# Designing an antibody Fv against a Bacillaceae DUF2573 protein

Target, a DUF2573 domain-containing protein (possibly just one domain): MDEKFQEEFDALLSNYTELLLGEENEELKEKVQIWMLYTYMSKNMPGLVKHWNAKFPDGKQTIVQIISEIKKMNEIRKQNQK

Starting Fv: VH: QVQLQESGPGLVKPSETLSLTCTVSGFSISSNHLHWVRQAPGKGLEWLGVIDSLGRKFYNTPFTSRLTISVDTSKNQFSLKLSSVTAADTAVYYCARKGGGGFDHWGQGTLVTVSS VL: EIVLTQSPDFQSVTPKEKVTITCRASQSVYQLLHWYQQKPDQSPKLLIKHASELQSGIPSRFSGSGSGTDFTLTINSLEAEDAATYYCQQILFGIGTFGQGTKLEIK

Modelled complex:
């Protein structure tokens, strides 16, 4: 990927994270990307993801923590908009 | 405690380079988006540019040929250089940090006058 | 690119009145619109972020609304200390733009 595209896509991800969570930084952007990819793969290739979960239980635990954090932040964000 | 402080010469001669430094404390430059904004006397706010948390720099279009933003992480400082200045560049210059939304912390501002 | 047009440019107001300032974007900025207050010889102060979220430490008489291209800052029951210039700002895809400002004076 060239540098121009990486800058353009990062701008999109930054705004997406900010709109979703009410704040953004590099850590939150990484968590949002992981959340989106895992969710998509779980829906489209559940057998592969279930196998990964069983092989790497610590990794699965980290995923659960990321999903929970994003949901909590999104709920707080929605309440602040009312 | 998050603080930003501008410093630099208050008087710059036409055609020379305006050079300012923003010293930050209470946060790391490498984890934040840092901006320069100016305000000509009696006028509104004008965005100049940003250095993001990845060290990338974006400049407002009219300034792309004259503006340079740089960072010194060891001193927790970032700097602005504006070349070939004219009287139109006389302004109060602010550094600011973008928070979760908008610029939540600003320096006090420093007036730079461009005059012979 | 994105132009923010505030209205009015200037308003003379009486204490205790409700004041409304508008900001119109030339294209959608979603909710990425912020409001600042600036008093003479002071740095701008963030009032409202993301169109409607009150910044910590800002009095509840300030509120914001809107999404897309049309935004409003409201001061319910104006106080004398609210005499200042107000700016809207968008930051879409990393590029910031300010409105031209709205100056409020006390009658």
């Amino acid at each position: 990927m060239d540098e121009k595209f990486q800058e353009e896509f990062d701008a999109l991800l930054s705004n997406y994270t900010e709109l979703l969570l009410g704040e953004e930084n590099e850590e939150l952007k990484e968590k949002v990307q992981i959340w989106m990819l895992y969710t998509y793969m779980s829906k489209n290739m559940p057998g592969l993801v279930k196998h990964w979960n069983a092989k790497f239980p610590d990794g699965k635990q980290t995923i659960v923590q990321i999903i929970s954090e994003i949901k909590k932040m999104n709920e707080i964000r929605k309440q602040n908009q009312k | 405690q998050v603080q930003l402080q501008e410093s630099g010469p208050g008087l710059v001669k036409p055609s020379e380079t305006l050079s300012l430094t923003c010293t930050v404390s209470g946060f790391s430059i490498s984890s934040n988006h840092l901006h320069w904004v100016r305000q000509a006397p009696g006028k509104g706010l004008e965005w100049l540019g940003v250095i993001d948390s990845l060290g990338r720099k974006f400049y407002n279009t009219p300034f792309t040929s004259r503006l340079t933003i740089s960072v010194d992480t060891s001193k927790n400082q970032f700097s602005l250089k504006l070349s070939s200045v004219t009287a139109a560049d006389t302004a109060v210059y602010y550094c600011a940090r973008k928070g979760g939304g908008g610029f939540d912390h600003w320096g006090q501002g420093t007036l730079v006058t461009v005059s012979s | 690119e994105i132009v923010l047009t505030q209205s009015p440019d200037f308003q003379s107001v009486t204490p205790k009145e409700k004041v409304t300032i508008t900001c119109r974007a030339s294209q959608s900025v979603y909710q990425l619109l912020h409001w600042y207050q600036q008093k003479p010889d002071q740095s701008p102060k963030l009032l409202i972020k993301h169109a409607s979220e009150l910044q910590s430490g800002i009095p509840s008489r300030f509120s914001g609304s809107g999404s897309g291209t049309d935004f409003t800052l409201t001061i319910n029951s104006l106080e004398a200390e609210d005499a200042a210039t107000y700016y809207c700002q968008q930051i879409l895809f990393g590029i910031g733009t300010f409105g031209q400002g709205t100056k409020l004076e006390i009658k």

The site was mostly helical. It comprised an acidic patch around Glu7 and Asp10, an uncharged stretch including Ala11, Leu12, Asn15 and Leu19, further glutamates at 18, 23, 24 and 26, and Arg77, Asn80 and Gln81 near the C terminus.

Binder residues carry H: (heavy) or L: (light), and target residues have no prefix. Numbering is sequential along each chain. All structures and outcomes were computed predictions, untested by experiment.

## Round 1: H:R56F, H:F58N, L:L92T

These replacements were predicted to diminish binding greatly. H:Arg56 had lain against Glu7 and formed a salt bridge with Asp10, while the other two positions contributed little contact. The variant could not be placed reliably on the target, so losing that bridge was only a possible cause.

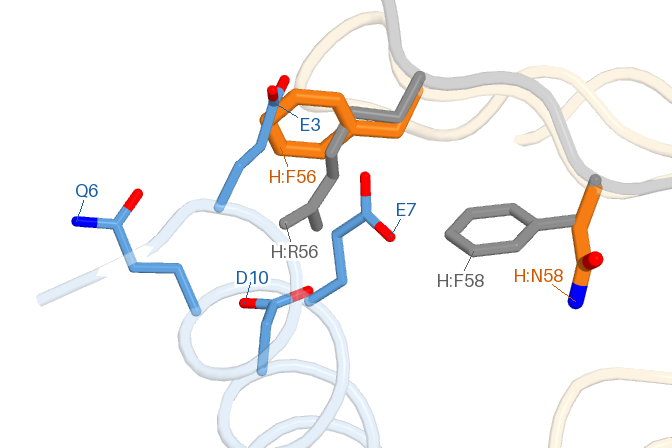
H:R56F and H:F58N are overlaid on the earlier pose near Glu3, Gln6, Glu7 and Asp10, with old side chains gray, new ones orange and target residues blue. In every panel, a dashed line is a polar contact in that particular model; a bond that most other predictions lack is treated as absent in the text.

## Round 2: L:G94Y

Predicted affinity increased with L:G94Y, and this design became the current lead. Glycine had made no steady contact, whereas tyrosine rested on Ala11 and hydrogen-bonded to Asp10 and Ser14. A ring tipped with a hydroxyl probably suited this mixed surface, outweighing the lost packing of L:His50 against Arg77.

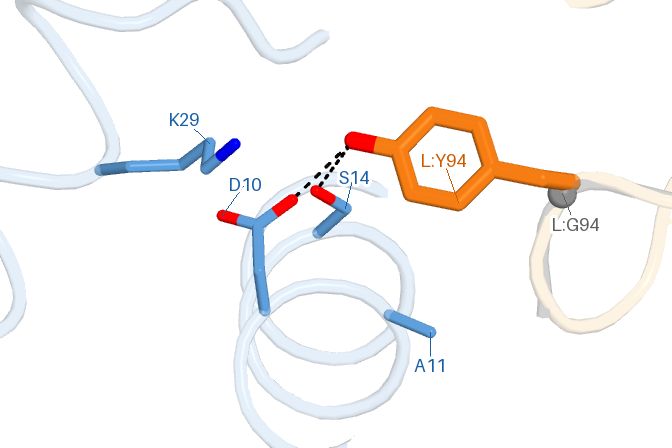
L:G94Y is shown with Asp10, Ala11 and Ser14.

## Round 3: H:K98N

H:K98N was predicted to be harmful and was dropped. Lysine had formed a salt bridge with Glu18, and the shorter, neutral asparagine made no lasting contact. The missing charge pair was the likely cost.

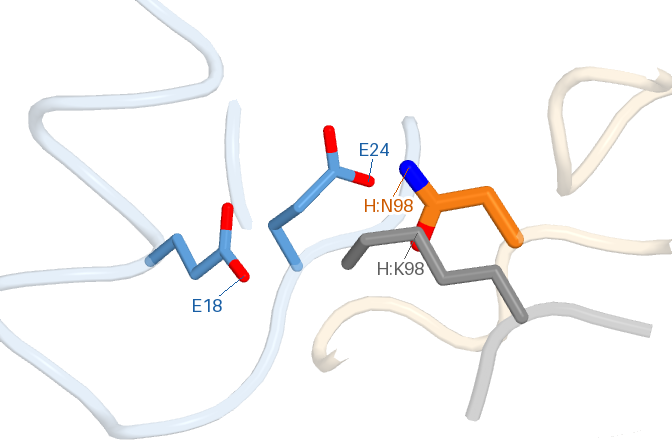
H:K98N is shown with Glu18 and Glu24.

## Round 4: H:L54G

H:L54G was predicted to boost binding and joined the current lead. Leucine had pressed against Glu26, which glycine only grazed, and L:Tyr94 lost its hydrogen bond to Ser14. The contacts did not explain the gain, though removing a greasy group from beside a carboxylate may have helped.

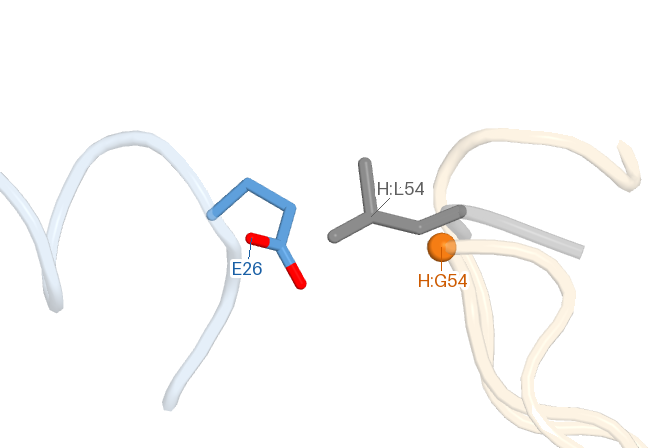
H:L54G appears beside Glu26.

## Round 5: H:R56A, L:F93M

This pair was inferior to the current lead by the score. Methionine preserved the phenylalanine's contacts with Ala11, Leu12 and Asn15. Alanine still touched Glu7 but gave up the Asp10 salt bridge. That loss was the more visible explanation, although neither replacement was tested alone.

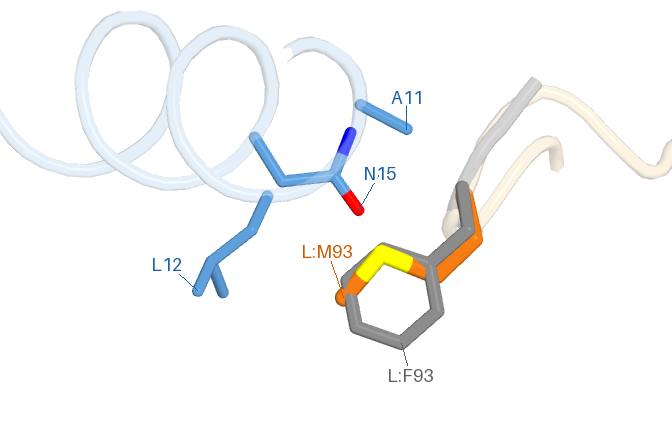
L:F93M is shown with Ala11, Leu12 and Asn15.

## Round 6: H:G100N

H:G100N was predicted to be harmless, but brought no clear gain and was not kept. Glycine had skimmed Glu18, Gly22 and Glu23, while asparagine settled against Glu23. That contact apparently added little.

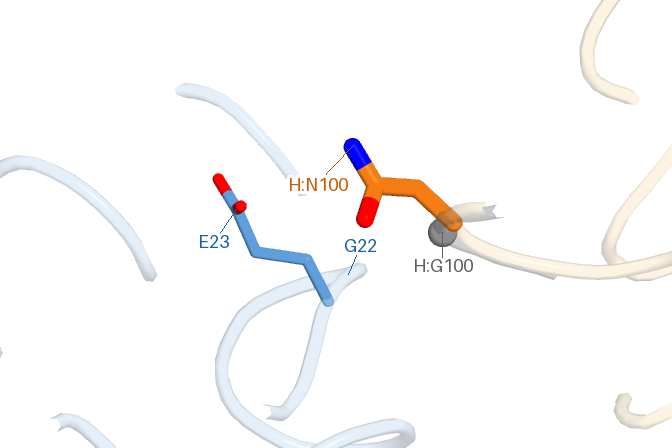
H:G100N appears beside Gly22 and Glu23.

## Round 7: L:Y30L, L:Q31R, L:Y94L

Predicted affinity decreased with this trio, and the current lead stood. L:Leu30 scarcely reached Leu19, where tyrosine had packed. L:Arg31 touched Gln81 but lacked glutamine's hydrogen bonds to it and Arg77. L:Leu94 kept contact with Ser14 while losing Asp10 and Ala11. Any of these losses could have contributed.

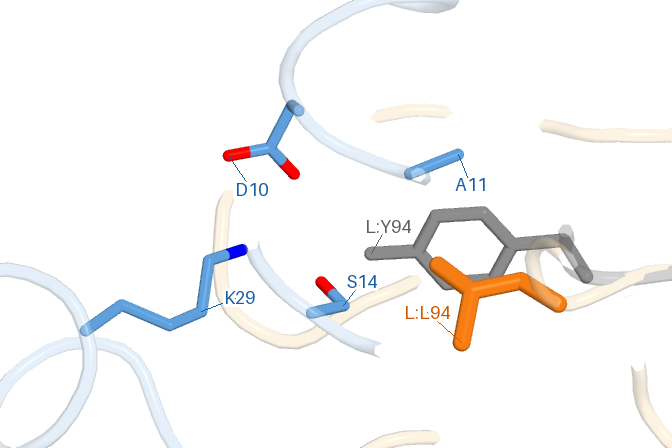
L:Y94L is shown with Asp10, Ala11 and Ser14.

## Round 8: H:G100N, L:L92V

Together, these replacements were predicted to be advantageous, and both entered the current lead. H:Asn100 again lay against Glu23, now with a hydrogen bond. L:Val92, like the leucine before it, merely brushed Asn15. Since H:G100N alone had been neutral, valine seemed to matter, by itself or in combination. Its contacts did not show how, but a β-branched residue might have steadied CDR-L3.

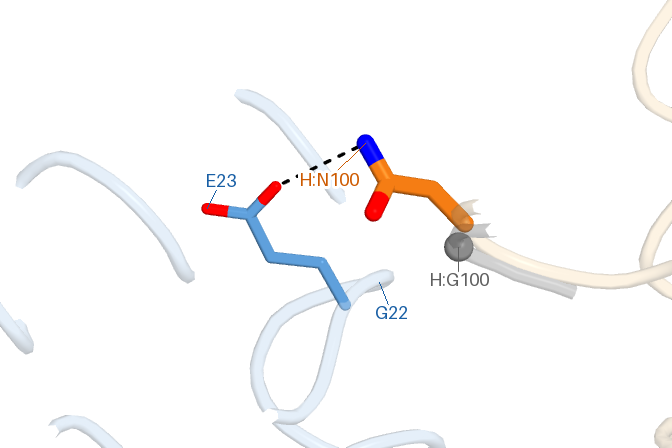
H:G100N is shown with Gly22 and Glu23.

## Round 9: H:G55E, H:R56Y, H:F58Y

This set was predicted to be severely damaging and was discarded. H:Tyr56 touched Glu7 but lost arginine's hold on Asp10, and positions 55 and 58 still made no steady contact. Elsewhere, hydrogen bonds from H:His33 to Glu24 and H:Ser53 to Glu26 disappeared, as did the salt bridge from L:Glu53 to Arg77, although the H:Gly101 backbone gained a bond to Glu18. Making CDR-H2 more negative near an acidic surface may have shifted the fit.

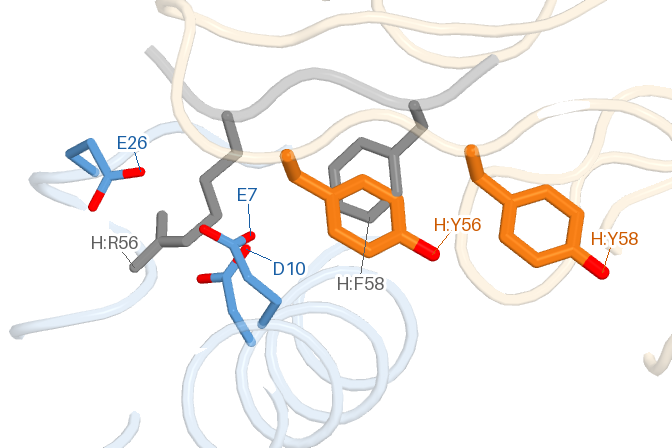
H:R56Y and H:F58Y appear with Glu7, Asp10 and Glu26.

## Round 10: H:R56Y

On its own, H:R56Y was predicted to diminish binding, so the current lead stayed. Tyrosine lay across Gln6, Glu7 and Asp10, and H:Phe58 gained contact with Glu7. In this setting, the extra packing apparently failed to repay the lost Asp10 salt bridge.

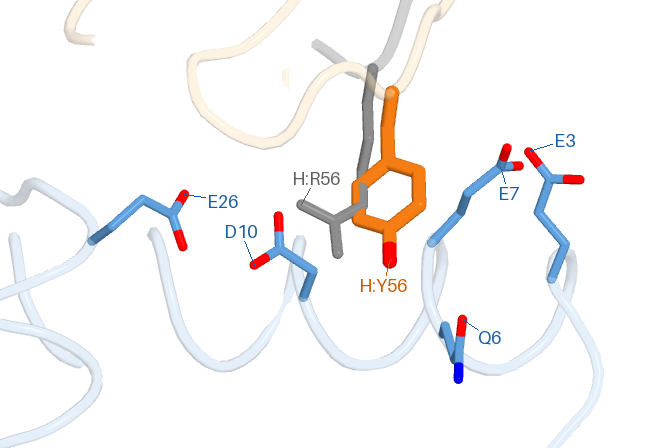
H:R56Y is shown with Gln6, Glu7 and Asp10.

## Round 11: H:D52T, H:R56Y, H:F58Y

This combination was superior by the score and became the current lead. Threonine made no steady contact but removed a negative charge that had sat close to Asp10. H:Tyr56 covered Glu7 and Asp10, while H:Tyr58 leaned on Glu7 and hydrogen-bonded to its backbone.

Because H:R56Y alone had hurt, one or both companions made the difference. Round 9 had the same tyrosines but retained H:Asp52 and added H:Glu55. Plausibly, arginine had offset the repulsion between H:Asp52 and Asp10, and became dispensable once that repulsion was gone.

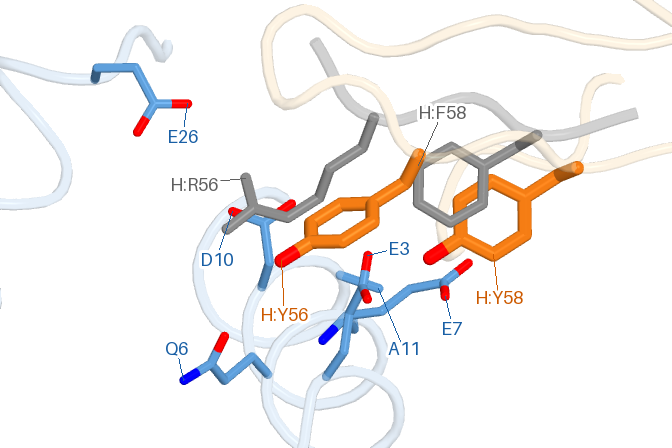
H:R56Y and H:F58Y appear with Gln6, Glu7, Asp10 and Ala11.

## Round 12: L:Q31H, L:F93H, L:Y94I

Predicted affinity decreased sharply with these replacements, and none was kept. L:Gln31 had bonded to Arg77 and Gln81, and the two aromatics had engaged the helix from Asp10 to Asn15. No dependable model of the complex emerged, so the damage could not be traced to particular contacts.

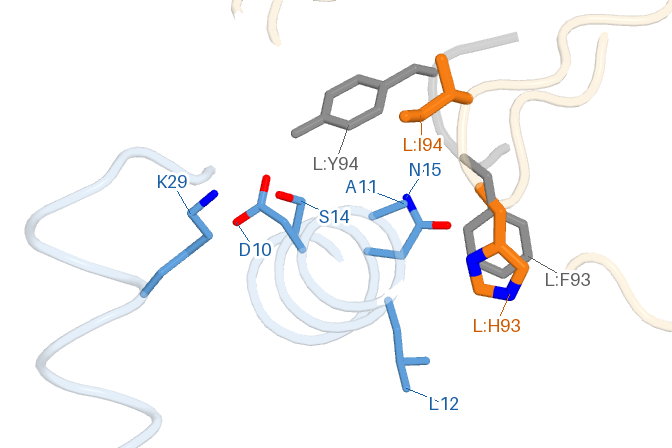
L:F93H and L:Y94I are shown with Asp10, Ala11, Leu12, Ser14 and Asn15.

## Round 13: H:Y56R, L:Q31D, L:L32F

The variant was far inferior to the current lead by the score. Yet H:Arg56 restored the Asp10 salt bridge, L:Asp31 formed another with Arg77, and L:Phe32 retained leucine's contacts with Asn15, Glu18 and Leu19. What disappeared was the packing of H:Tyr58 on Glu7 and L:Tyr30 on Leu19. The bulkier L:Phe32 may have displaced its neighbor, but the contacts only partly explained so large a drop.

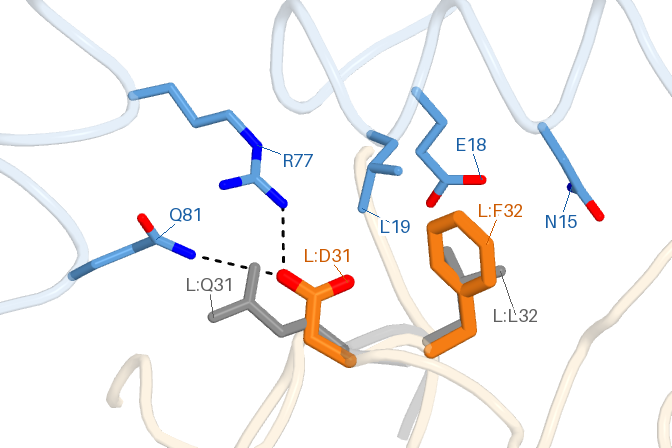
L:L32F and L:Q31D appear with Asn15, Glu18, Leu19, Arg77 and Gln81.

## Round 14: H:N100K, L:L32Y, L:Y94N

These changes were predicted to be very harmful and were set aside. H:Lys100 gained a salt bridge with Glu23, and L:Tyr32 bonded to the Asn15 backbone. However, L:Asn94 lost tyrosine's Asp10 bond and hardly reached Ala11, and L:Gln31 lost its bond to Gln81. L:Tyr30 again left Leu19, consistent with crowding by a ring at L:32, though that replacement was never isolated.

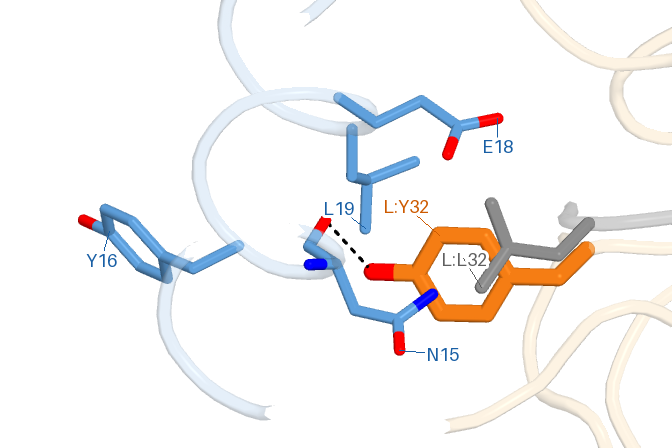
L:L32Y is shown with Asn15, Tyr16, Glu18 and Leu19.

## Round 15: L:E53N, L:F93I

This pair was predicted to diminish binding substantially, leaving the current lead in place. L:Ile93 kept the Ala11 contact and the backbone hydrogen bond to Asn15, but no longer packed against Leu12 or Asn15. L:Asn53 drew back from Asn80, and L:Gln31 lost its bonds to Arg77 and Gln81. The shorter side chains probably loosened both regions.

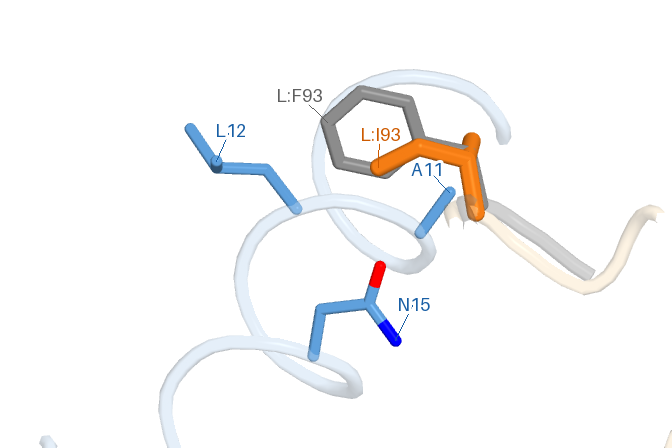
L:F93I appears with Ala11, Leu12 and Asn15.

## Round 16: H:N100H

H:N100H was predicted to be tolerated, with no clear benefit, and was not adopted. Histidine rested on Glu23 as asparagine had, suggesting a permissive position.

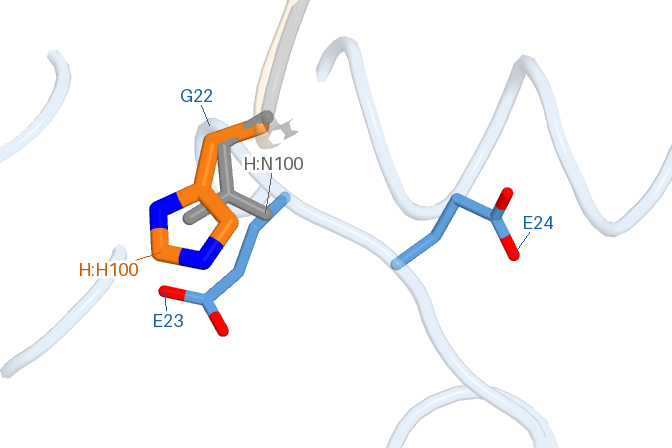
H:N100H is shown with Gly22, Glu23 and Glu24.

## Round 17: H:G55E, H:Y56K, H:N100G

Predicted affinity was about unchanged by this trio, and the current lead remained. H:Lys56 left Asp10 and formed a salt bridge with Glu7, perhaps balancing the packing lost between H:Tyr58 and Glu7 and between position H:100 and Glu23. H:Glu55 made no steady contact, and its tolerance here suggested that any harm it did in round 9 depended on its neighbors.

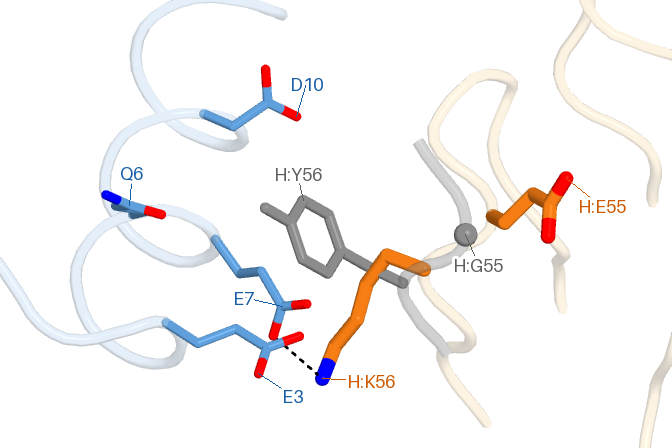
H:Y56K and H:G55E appear with Glu3, Gln6, Glu7 and Asp10.

## The final design

The best design came from round 11 and was far superior to the start by the score, with a confidently modelled interface. It carried H:D52T, H:L54G, H:R56Y, H:F58Y, H:G100N, L:L92V and L:G94Y.

Final Fv: VH: QVQLQESGPGLVKPSETLSLTCTVSGFSISSNHLHWVRQAPGKGLEWLGVITSGGYKYYNTPFTSRLTISVDTSKNQFSLKLSSVTAADTAVYYCARKGNGGFDHWGQGTLVTVSS VL: EIVLTQSPDFQSVTPKEKVTITCRASQSVYQLLHWYQQKPDQSPKLLIKHASELQSGIPSRFSGSGSGTDFTLTINSLEAEDAATYYCQQIVFYIGTFGQGTKLEIK

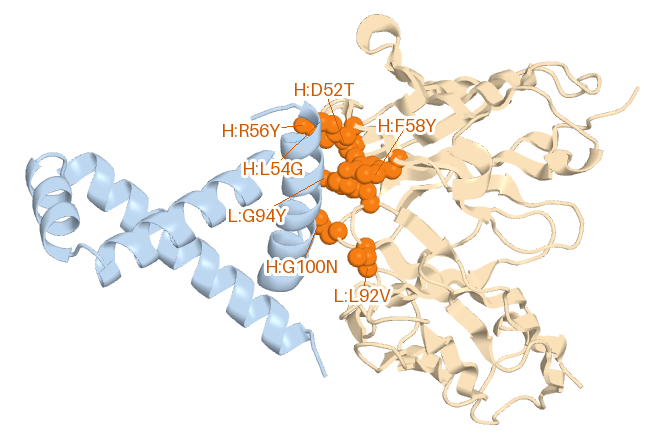
The whole final complex is shown with the target pale blue, the binder pale orange and side chains that differ from the start as orange spheres.

## What this target wants from a binder

On the light chain, the predictions favored aromatics along the helix: phenylalanine at L:93 over Ala11, Leu12 and Asn15, and tyrosine at L:94 reaching Asp10, with valine preceding them at L:92. They also favored keeping L:Tyr30 and L:Leu32 around Leu19, and L:Gln31 bonded to Arg77 and Gln81, although only L:94 was tested singly.

On the heavy chain, they favored lysine at H:98 opposite Glu18 and glycine at H:54 beside Glu26. Near Glu7 and Asp10, the preferred arrangement was neutral threonine at H:52 with tyrosines at H:56 and H:58. While H:Asp52 remained, arginine did best at H:56. Position H:100 accepted glycine, asparagine or histidine.

The predictions disfavored removing CDR-H2's positive charge while leaving H:Asp52, as well as combinations that shrank the CDR-L3 aromatics or put a ring at L:32. New salt bridges did not rescue designs that lost light-chain packing along the helix.